A phenylalanine on one of the target's helices lies at the heart of this site, with other aromatic side chains gathered around it. The target is gamma-interferon-inducible lysosomal thiol reductase from Galerucinae, and facing it we have a helical minibinder of 63 residues.

Here is the target: MKGKAINFLVLFSCLWLSEQAQVKVSVYYEVLCPDSIDFISNQFHPTYKDLKDYIDVEFIPYGHASETNITGQWAFTCQHGPAECFGNAFHSCVLALNSDKIKTENFVYCSMSSSDPASLQIIEQCLDKADLVWKTIKNCYFSNEYVKYLIQNGEKTRAAENTSFIPTIVLNDKFSQENQDDALSDFRKLICKTLNYEPKECKEEGIKLILA

And here is our starting binder: MSDIEERLREMEKYIEELDKKGMDYEEIKEAVERKFSKDDEKSQFLALMLFQEALARLARRAQ

Computed backbone of the complex, before any changes:
Amino acid sequence: MKGKAINFLVLFSCLWLSEQAQVKVSVYYEVLCPDSIDFISNQFHPTYKDLKDYIDVEFIPYGHASETNITGQWAFTCQHGPAECFGNAFHSCVLALNSDKIKTENFVYCSMSSSDPASLQIIEQCLDKADLVWKTIKNCYFSNEYVKYLIQNGEKTRAAENTSFIPTIVLNDKFSQENQDDALSDFRKLICKTLNYEPKECKEEGIKLILA
Amino acid sequence: MSDIEERLREMEKYIEELDKKGMDYEEIKEAVERKFSKDDEKSQFLALMLFQEALARLARRAQ
């Protein structure tokens, strides 16, 4: 009887450890958008470094791009010119072909925080730095495989409740203007508030709230 | 920048010429890649990026 109770306690402990609270964060962005660059570089990445165990990130590069079908073939127009379409395509390939969220976030940050996020040299360097395979992404572009990923991201962006401002930040698939404004001003605080300040990495934010 | 715009306009003219000859999309793409890229990876990426933009610009003019 006691041996069964011990085994039951071990199983119960494993269930508790496996039910970690997470916030799904969807970031709708454009590779050459200055506001997207600022958010990812100065708000998202610093927060993700500390809170990655509590964040399930989804990056959606497309923004206010558009697509046109020409006799069965797709062409894209991007808000910041053809270089942005190039950057969005490469980010889409990286995100679609790699399931490791830590590595793909490191890539997105490396690209977006660089001097030229859409340059081929920066993209190749950032793939190497993130331990991702350049040849896979090169083949995605040259084979036109990237086209279906850009179309999928356009569909996600159009289906989202409100993507009038890029970047758009959505928590747990539910858009609110309050969350959008809070994300752009203090994303770390928003995440900690959403997690009820339970992570130890949110203790500083909880102290600030009490002292305010 | 002016070099990119000049290259786009040249590419658009070439696409229109090939279309008038009855070439299909894959034939036109291959011809554009040959004419506008060198035998290096970076120039091939640029040619394909510009090809997508040239198609989009031609589509807007057709509307």
């Amino acid at each position: 009887m006691k041996g069964k109770a011990i085994n039951f306690l071990v199983l119960f402990s494993c269930l508790w450890l496996s039910e970690q609270a997470q916030v799904k964060v969807s970031v709708y962005y454009e590779v050459l958008c200055p506001d997207s660059i600022d958010f990812i570089s100065n708000q998202f990445h610093p927060t993700y470094k500390d809170l990655k165990d509590y964040i399930d990130v989804e990056f959606i590069p497309y923004g206010h791009a558009s697509e046109t079908n020409i006799t069965g073939q797709w062409a894209f127009t991007c808000q910041h010119g053809p270089a942005e379409c190039f950057g969005n395509a490469f980010h889409s390939c990286v995100l679609a072909l790699n399931s490791d969220k830590i590595k793909t976030e490191n890539f997105v940050y490396c690209s977006m925080s660089s001097s030229d996020p859409a340059s081929l040299q920066i993209i190749e360097q950032c793939l190497d730095k993130a331990d991702l395979v350049w040849k896979t992404i090169k083949n995605c572009y040259f084979s036109n495989e990237y086209v279906k990923y850009l179309i999928q991201n356009g569909e996600k962006t159009r289906a989202a409740e409100n993507t009038s401002f890029i970047p758009t930040i959505v928590l747990n698939d539910k858009f609110s203007q309050e969350n959008q404004d809070d994300a752009l001003s203090d994303f770390r605080k928003l995440i900690c508030k959403t997690l009820n300040y339970e992570p130890k990495e949110c203790k500083e934010e909880g102290i600030k709230l009490i002292l305010a | 920048m002016s070099d990119i715009e000049e290259r786009l306009r040249e590419m658009e003219k070439y696409i229109e010429e090939l279309d008038k000859k009855g070439m299909d999309y894959e034939e036109i793409k291959e011809a554009v890649e040959r004419k506008f890229s060198k035998d290096d990876e970076k120039s091939q990426f640029l040619a394909l990026m510009l090809f997508q933009e040239a198609l989009a610009r031609l589509a807007r003019r057709a509307q």

That phenylalanine is F142. The binder's third helix lies across it and the neighbouring F86, L120, W134 and Y141. Edits are always to the binder, and residues numbered above 63 are the target's. Every structure and effect here is computed, from a prediction of the complex, and none is measured. Each round starts from the baseline, our leading design at that point.

## Round 1: Helices two and three

We begin with E26Q/L50Y, and the design is predicted to bind far worse. Neither original residue keeps in contact with the target, and the variant cannot be placed reliably, so contacts offer no explanation. We keep the starting design.

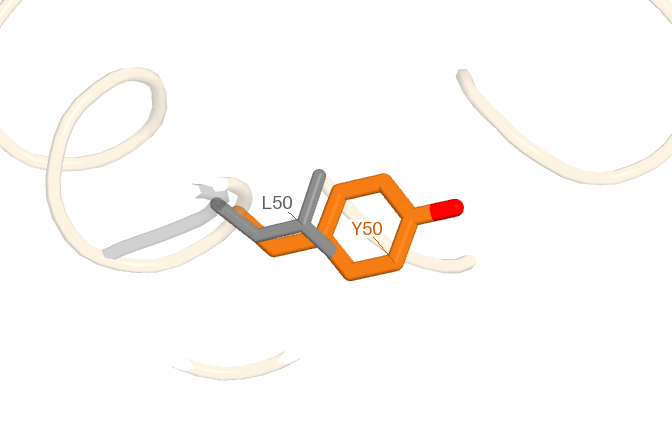
L50Y has no target residue near enough to draw; in these close-ups, old side chains are gray, new ones orange and target residues blue. Here and below, any dashes link polar atoms that lie close in one sampled model; a bond that most other predictions lack is treated as absent in the text.

## Round 2: Lysine and methionine

With K42L/M49W, predicted affinity is much lower, and both edits are dropped. In helix three, K42 had rested against the target's L120, and M49 against P82 and F86, with a backbone hydrogen bond to Y141. No credible complex emerges. Tryptophan may be too bulky here, though the lysine edit could also be responsible.

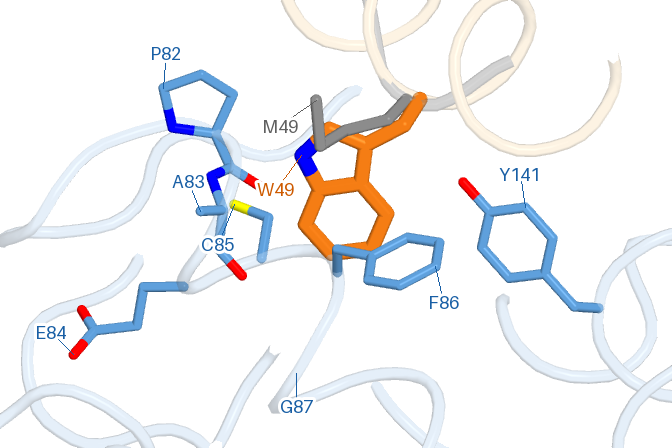
M49W, overlaid on the earlier pose, near the target's P82, F86 and Y141.

## Round 3: Facing the aromatic cluster

F45L/Q52N is expected to enhance affinity, and becomes the baseline. In helix three, leucine keeps phenylalanine's contacts with the target's F90, L120, W134, Y141 and F142, giving up F86 and K138. N52 hydrogen-bonds to Y141, where Q52 reached the backbone of W74.

The binder resettles: E41 gains a hydrogen bond to W134 and K42 a salt bridge to E124, while helix two loses contacts. Perhaps the smaller side chains seat better, but we cannot credit either alone.

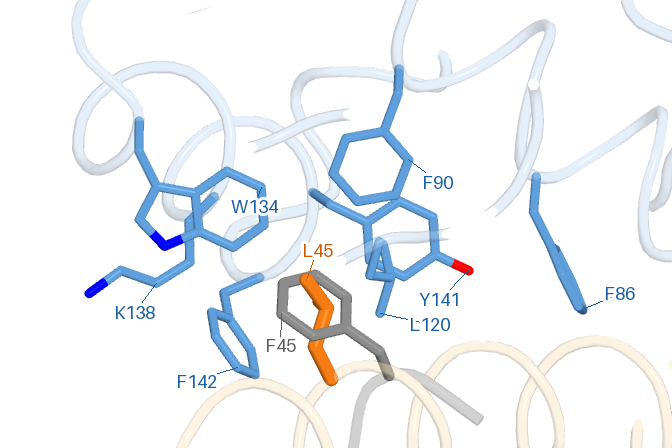
F45L among the target's F86, F90, L120, W134, Y141 and F142.

## Round 4: Positions 8 and 42

After L8Q/K42P, the modelled interface deteriorates sharply, so the baseline stands. L8, in helix one, only grazed the target's P82, while K42 met L120 and E124. The variant has no dependable placement. Proline removes the charge and may distort helix three, and glutamine could weaken the binder's core.

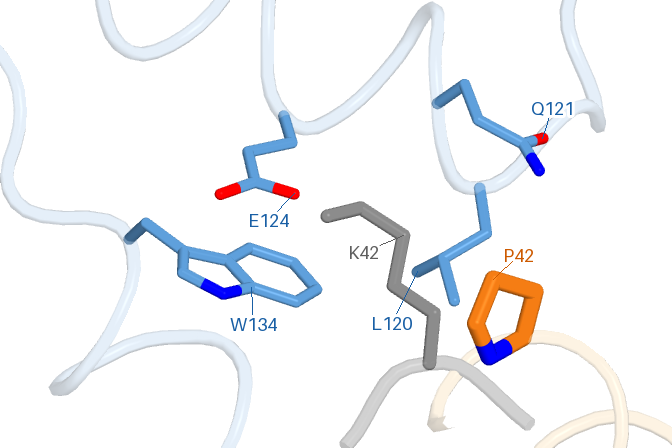
K42P beside the target's L120, Q121, E124 and W134.

## Round 5: Positions 33 and 59

E33L/A59G is predicted to bind better, and we carry both forward. Position 33, in helix two, stays clear of the target, and glycine at 59 loosens alanine's contact with I70. Elsewhere, the binder's Y25 meets Q73 and hydrogen-bonds to N144, and K29 bonds to the backbone of F142, although K42 and M49 shed some packing. The gain may therefore be indirect, through helix two.

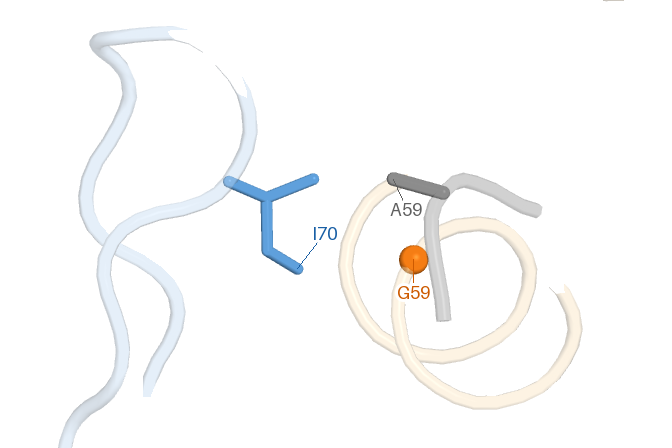
A59G next to the target's I70.

## Round 6: A charge and a branch

K29E/L45I is expected to be a weaker binder, and we set it aside. Glutamate cannot donate lysine's hydrogen bond to the backbone of F142, and bonds to N144 instead. I45 stays in the hydrophobic cluster, trading K138 for F86 and Y141, while the binder's N52 loses its bonds to Y141 and Y146. Those lost polar links may outweigh the new packing.

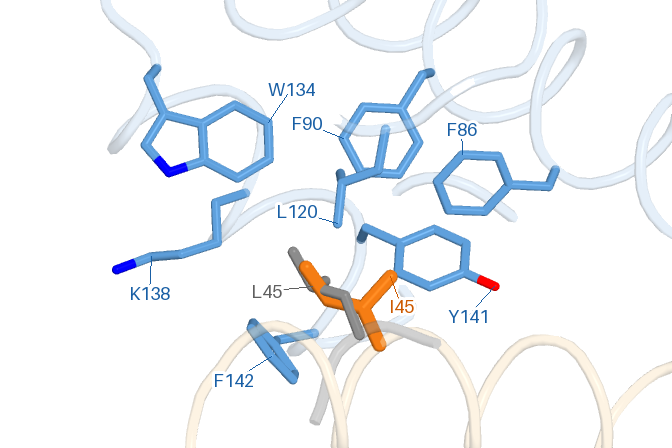
L45I with the target's F86, L120, W134, Y141 and F142.

## Round 7: Early in helix three

For E41I/L46V, predicted affinity is essentially unchanged, and so is our baseline. E41 had a hydrogen bond to the target's W134 and a salt bridge to K138. Isoleucine gives up both and lies against K138 and F142, so nonpolar contact may compensate. Position 46 just brushes L120 either way.

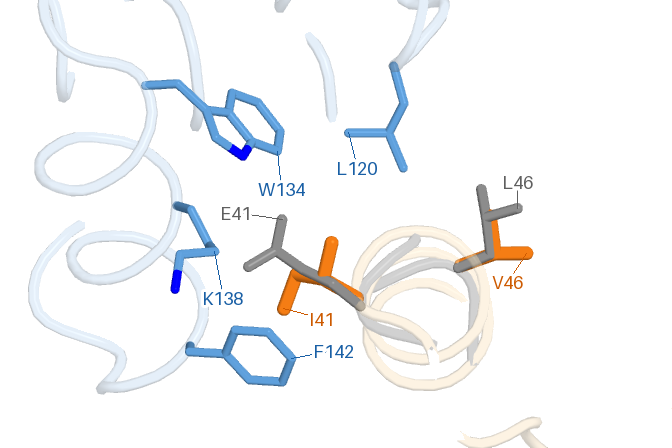
E41I/L46V near the target's L120, W134, K138 and F142.

## Round 8: Moving a glutamate

E41I/L45E is predicted to bind much worse, and is discarded. The complex becomes too uncertain to read. Since E41I was tolerated last round, suspicion falls on L45E, which puts a charge where leucine nestled among the target's L120, W134 and F142. Burying a carboxylate is usually costly.

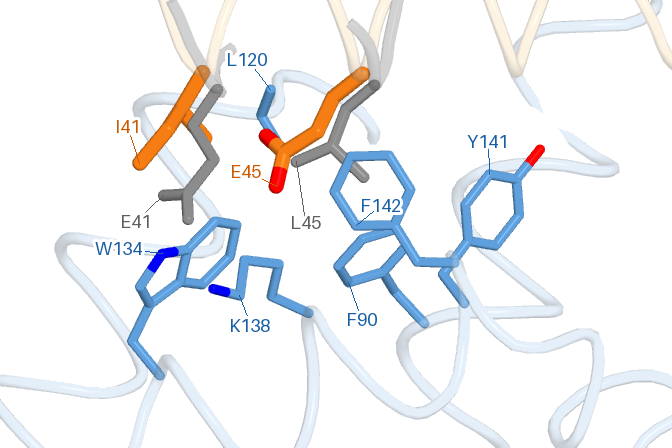
E41I/L45E, overlaid on the earlier pose, by the target's L120, W134, K138 and F142.

## Round 9: Two aromatic rings

E41W/Q63F is expected to reduce affinity greatly, so neither edit stays. W41 lies against the target's W134 and K138 without glutamate's polar bonds, and the terminal F63 engages I70, which glutamine only skimmed. Meanwhile, Y25 and K29 lose their hydrogen bonds. Isoleucine also gave up the polar bonds at 41, so added bulk and a disturbed helix two are likelier causes.

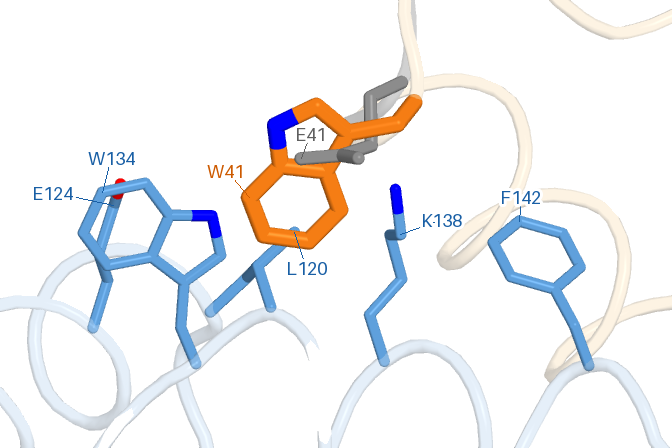
E41W facing the target's W134, K138 and F142.

## Round 10: Positions 49 and 60

With M49F/R60F, the modelled interface deteriorates badly, and we keep the baseline. F49 extends methionine's contact with the target's F86 to P82, C85 and Y141. F60 loses arginine's hydrogen bond to T77 and scarcely reaches I70. The binder moves, breaking hydrogen bonds from Y25, K29 and E41. The ring at 49 may gain its contacts by displacing everything else.

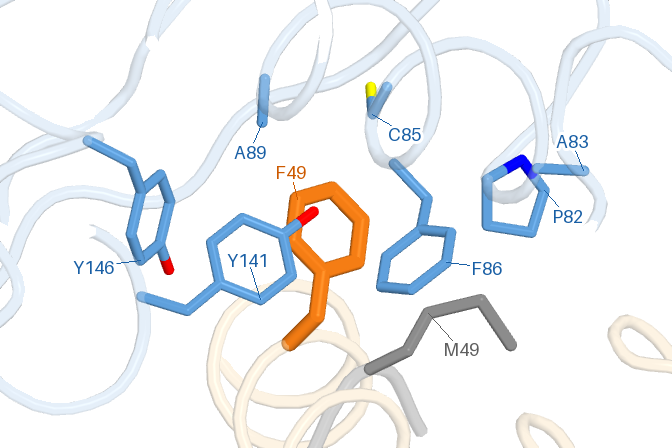
M49F against the target's P82, C85, F86 and Y141.

## Round 11: Trimming side chains

Y25T/M49A gives lower predicted affinity, and goes no further. In helix two, T25 still touches the target's Q73 but loses tyrosine's hydrogen bond to N144, and K29 lets go of F142. A49 still meets F86, with less surface to offer. Both may simply be too short.

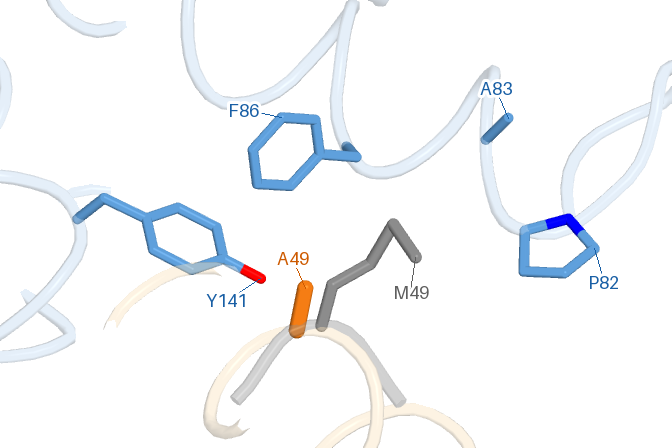
M49A near the target's P82, A83, F86 and Y141.

## Round 12: Positions 41 and 48

E41T/L48Q is expected to be a far weaker binder, and the baseline holds. E41 had bonded to the target's W134 and K138, and L48 had covered Y141 and F142; now no trustworthy arrangement appears. A polar amide probably suits those rings poorly, though threonine may contribute.

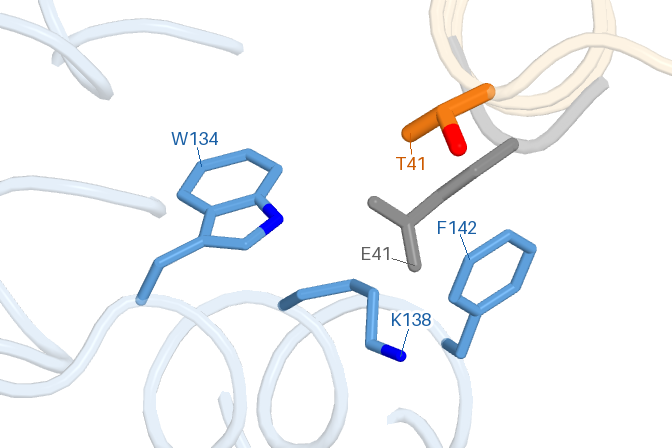
E41T, overlaid on the earlier pose, with the target's W134, K138 and F142.

## Round 13: A pair of tryptophans

For K42W/L48W, predicted affinity is far lower, and we leave both behind. W42 spreads over the target's L120, Q121, E124 and W134, giving up the salt bridge, while W48 keeps F142 but loses Y141. The binder is repositioned, and Y25 and K29 lose their hold. Again, bulk seems to unseat helix two.

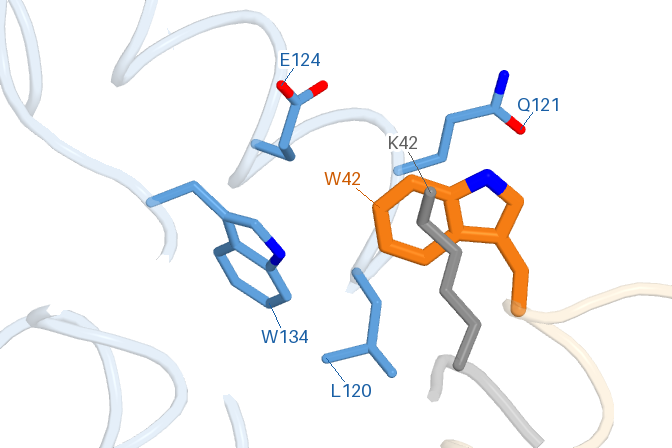
K42W beside the target's L120, Q121, E124 and W134.

## Round 14: Two leucines

L46D/L48M is predicted to bind worse, and is not kept. M48 touches the target's Y141 and F142, as leucine did. D46 loses a faint contact with L120, and the salt bridge from K42 to E124 disappears. Aspartate's poor helix propensity or methionine's flexibility might explain the decline.

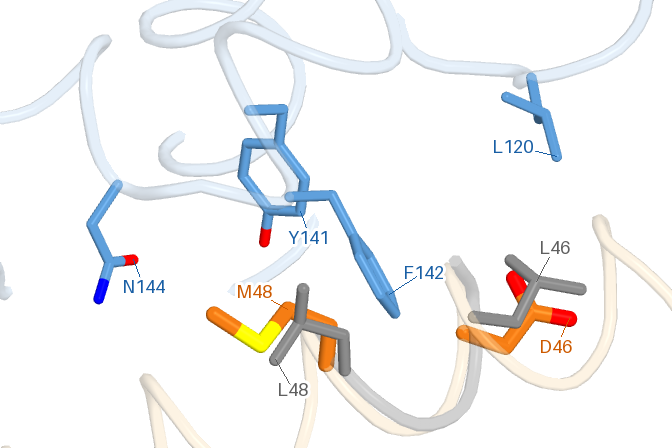
L46D/L48M near the target's L120, Y141, F142 and N144.

## Round 15: Leucine to isoleucine

L8I/L46I is expected to enhance affinity greatly, and gives us a new baseline. Neither isoleucine makes lasting contact with the target: position 46 withdraws from L120, and K42's salt bridge to E124 goes too. Contacts do not explain this result, though packing within the binder might. It also suggests that the bridge was not the main issue last round.

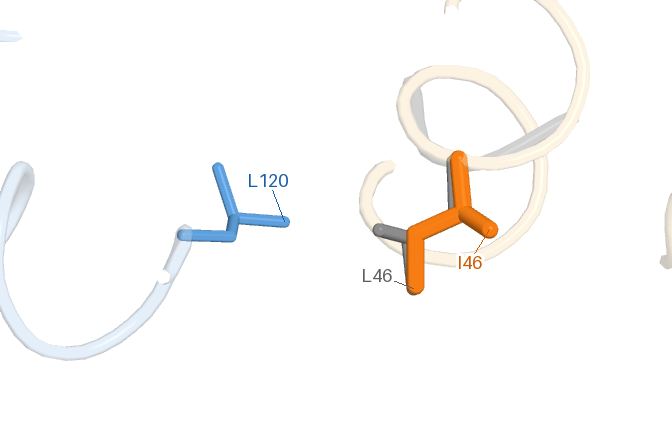
L46I near the target's L120.

## Round 16: Along helix three

With L48I/R60Q, the modelled interface deteriorates, so we keep L48 and R60. Yet I48 still meets the target's Y141 and F142, and Q60 still hydrogen-bonds to T77. With the same partners, we can only guess at a subtler cost in shape or charge.

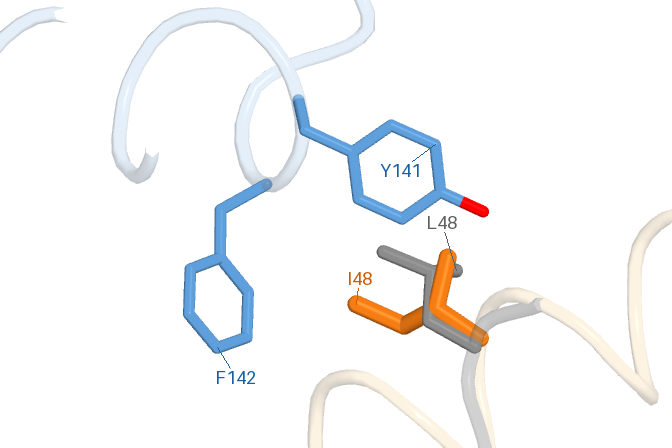
L48I against the target's Y141 and F142.

## Round 17: A loop residue

K38T alone leaves predicted affinity about where it was, and is not adopted. Neither side chain engages the target from this loop before helix three, which fits the neutral result.

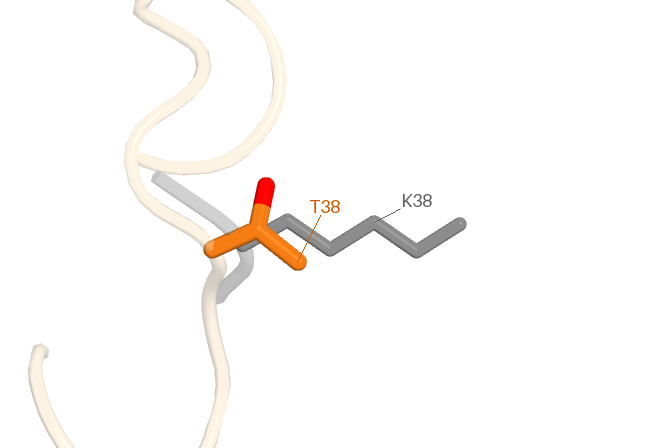
K38T, with no target residue close enough to show.

## Round 18: An aspartate in helix one

D19I is expected to be a stronger binder, and we keep it. Aspartate had no stable partner, whereas isoleucine settles against the target's T71, plausibly using threonine's methyl group. Y25 adds packing with T71 and N144, and L45 with F86, although N52 loses its bonds to Y141 and Y146. This time, a single edit earns the credit.

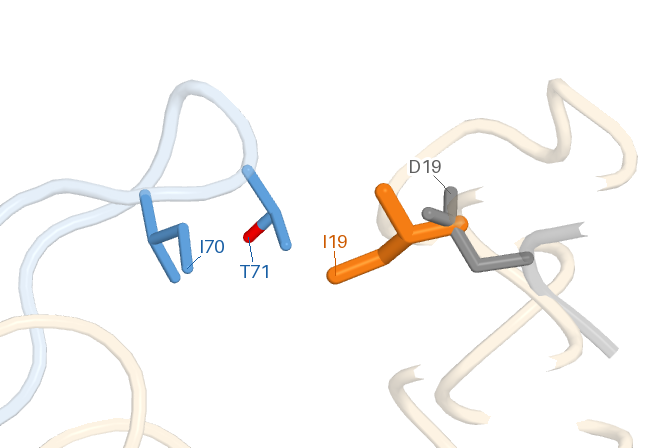
D19I beside the target's I70 and T71.

## What the target asks for

That is our best design overall. It carries L8I/D19I/E33L/F45L/L46I/Q52N/A59G, has a confidently modelled interface, and is predicted to bind far better than the start.

Here is its sequence: MSDIEERIREMEKYIEELIKKGMDYEEIKEAVLRKFSKDDEKSQLIALMLFNEALARLGRRAQ

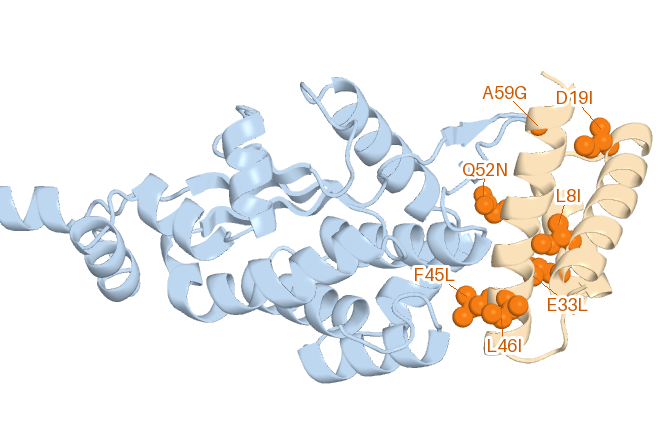
The final complex, with the target pale blue, the binder pale orange and the altered side chains as orange spheres.

So what do the predictions favor? At the centre, they favor medium-sized hydrophobic side chains on helix three: leucine at 45 among the target's F86, L120, W134, Y141 and F142, leucine at 48 over Y141 and F142, and methionine at 49 against P82 and F86.

Around that core, they favor Y25 and K29 hydrogen-bonding to N144 and the backbone of F142, and isoleucine at 19 against T71. N52 and R60 add bonds to the target's strand at F76 and T77. Glutamate at 41 pairs with W134 and K138, though isoleucine appears tolerated. Isoleucines at 8 and 46 are favored together, despite lying off the interface.

The predictions argue against a charged or polar side chain at 45 or 48, proline at 42, and new aromatic rings at 41, 42, 48 or 49. These lessons come from paired edits and remain inferences, but on this target extra bulk repeatedly gains local contacts while the surrounding hydrogen bonds are lost.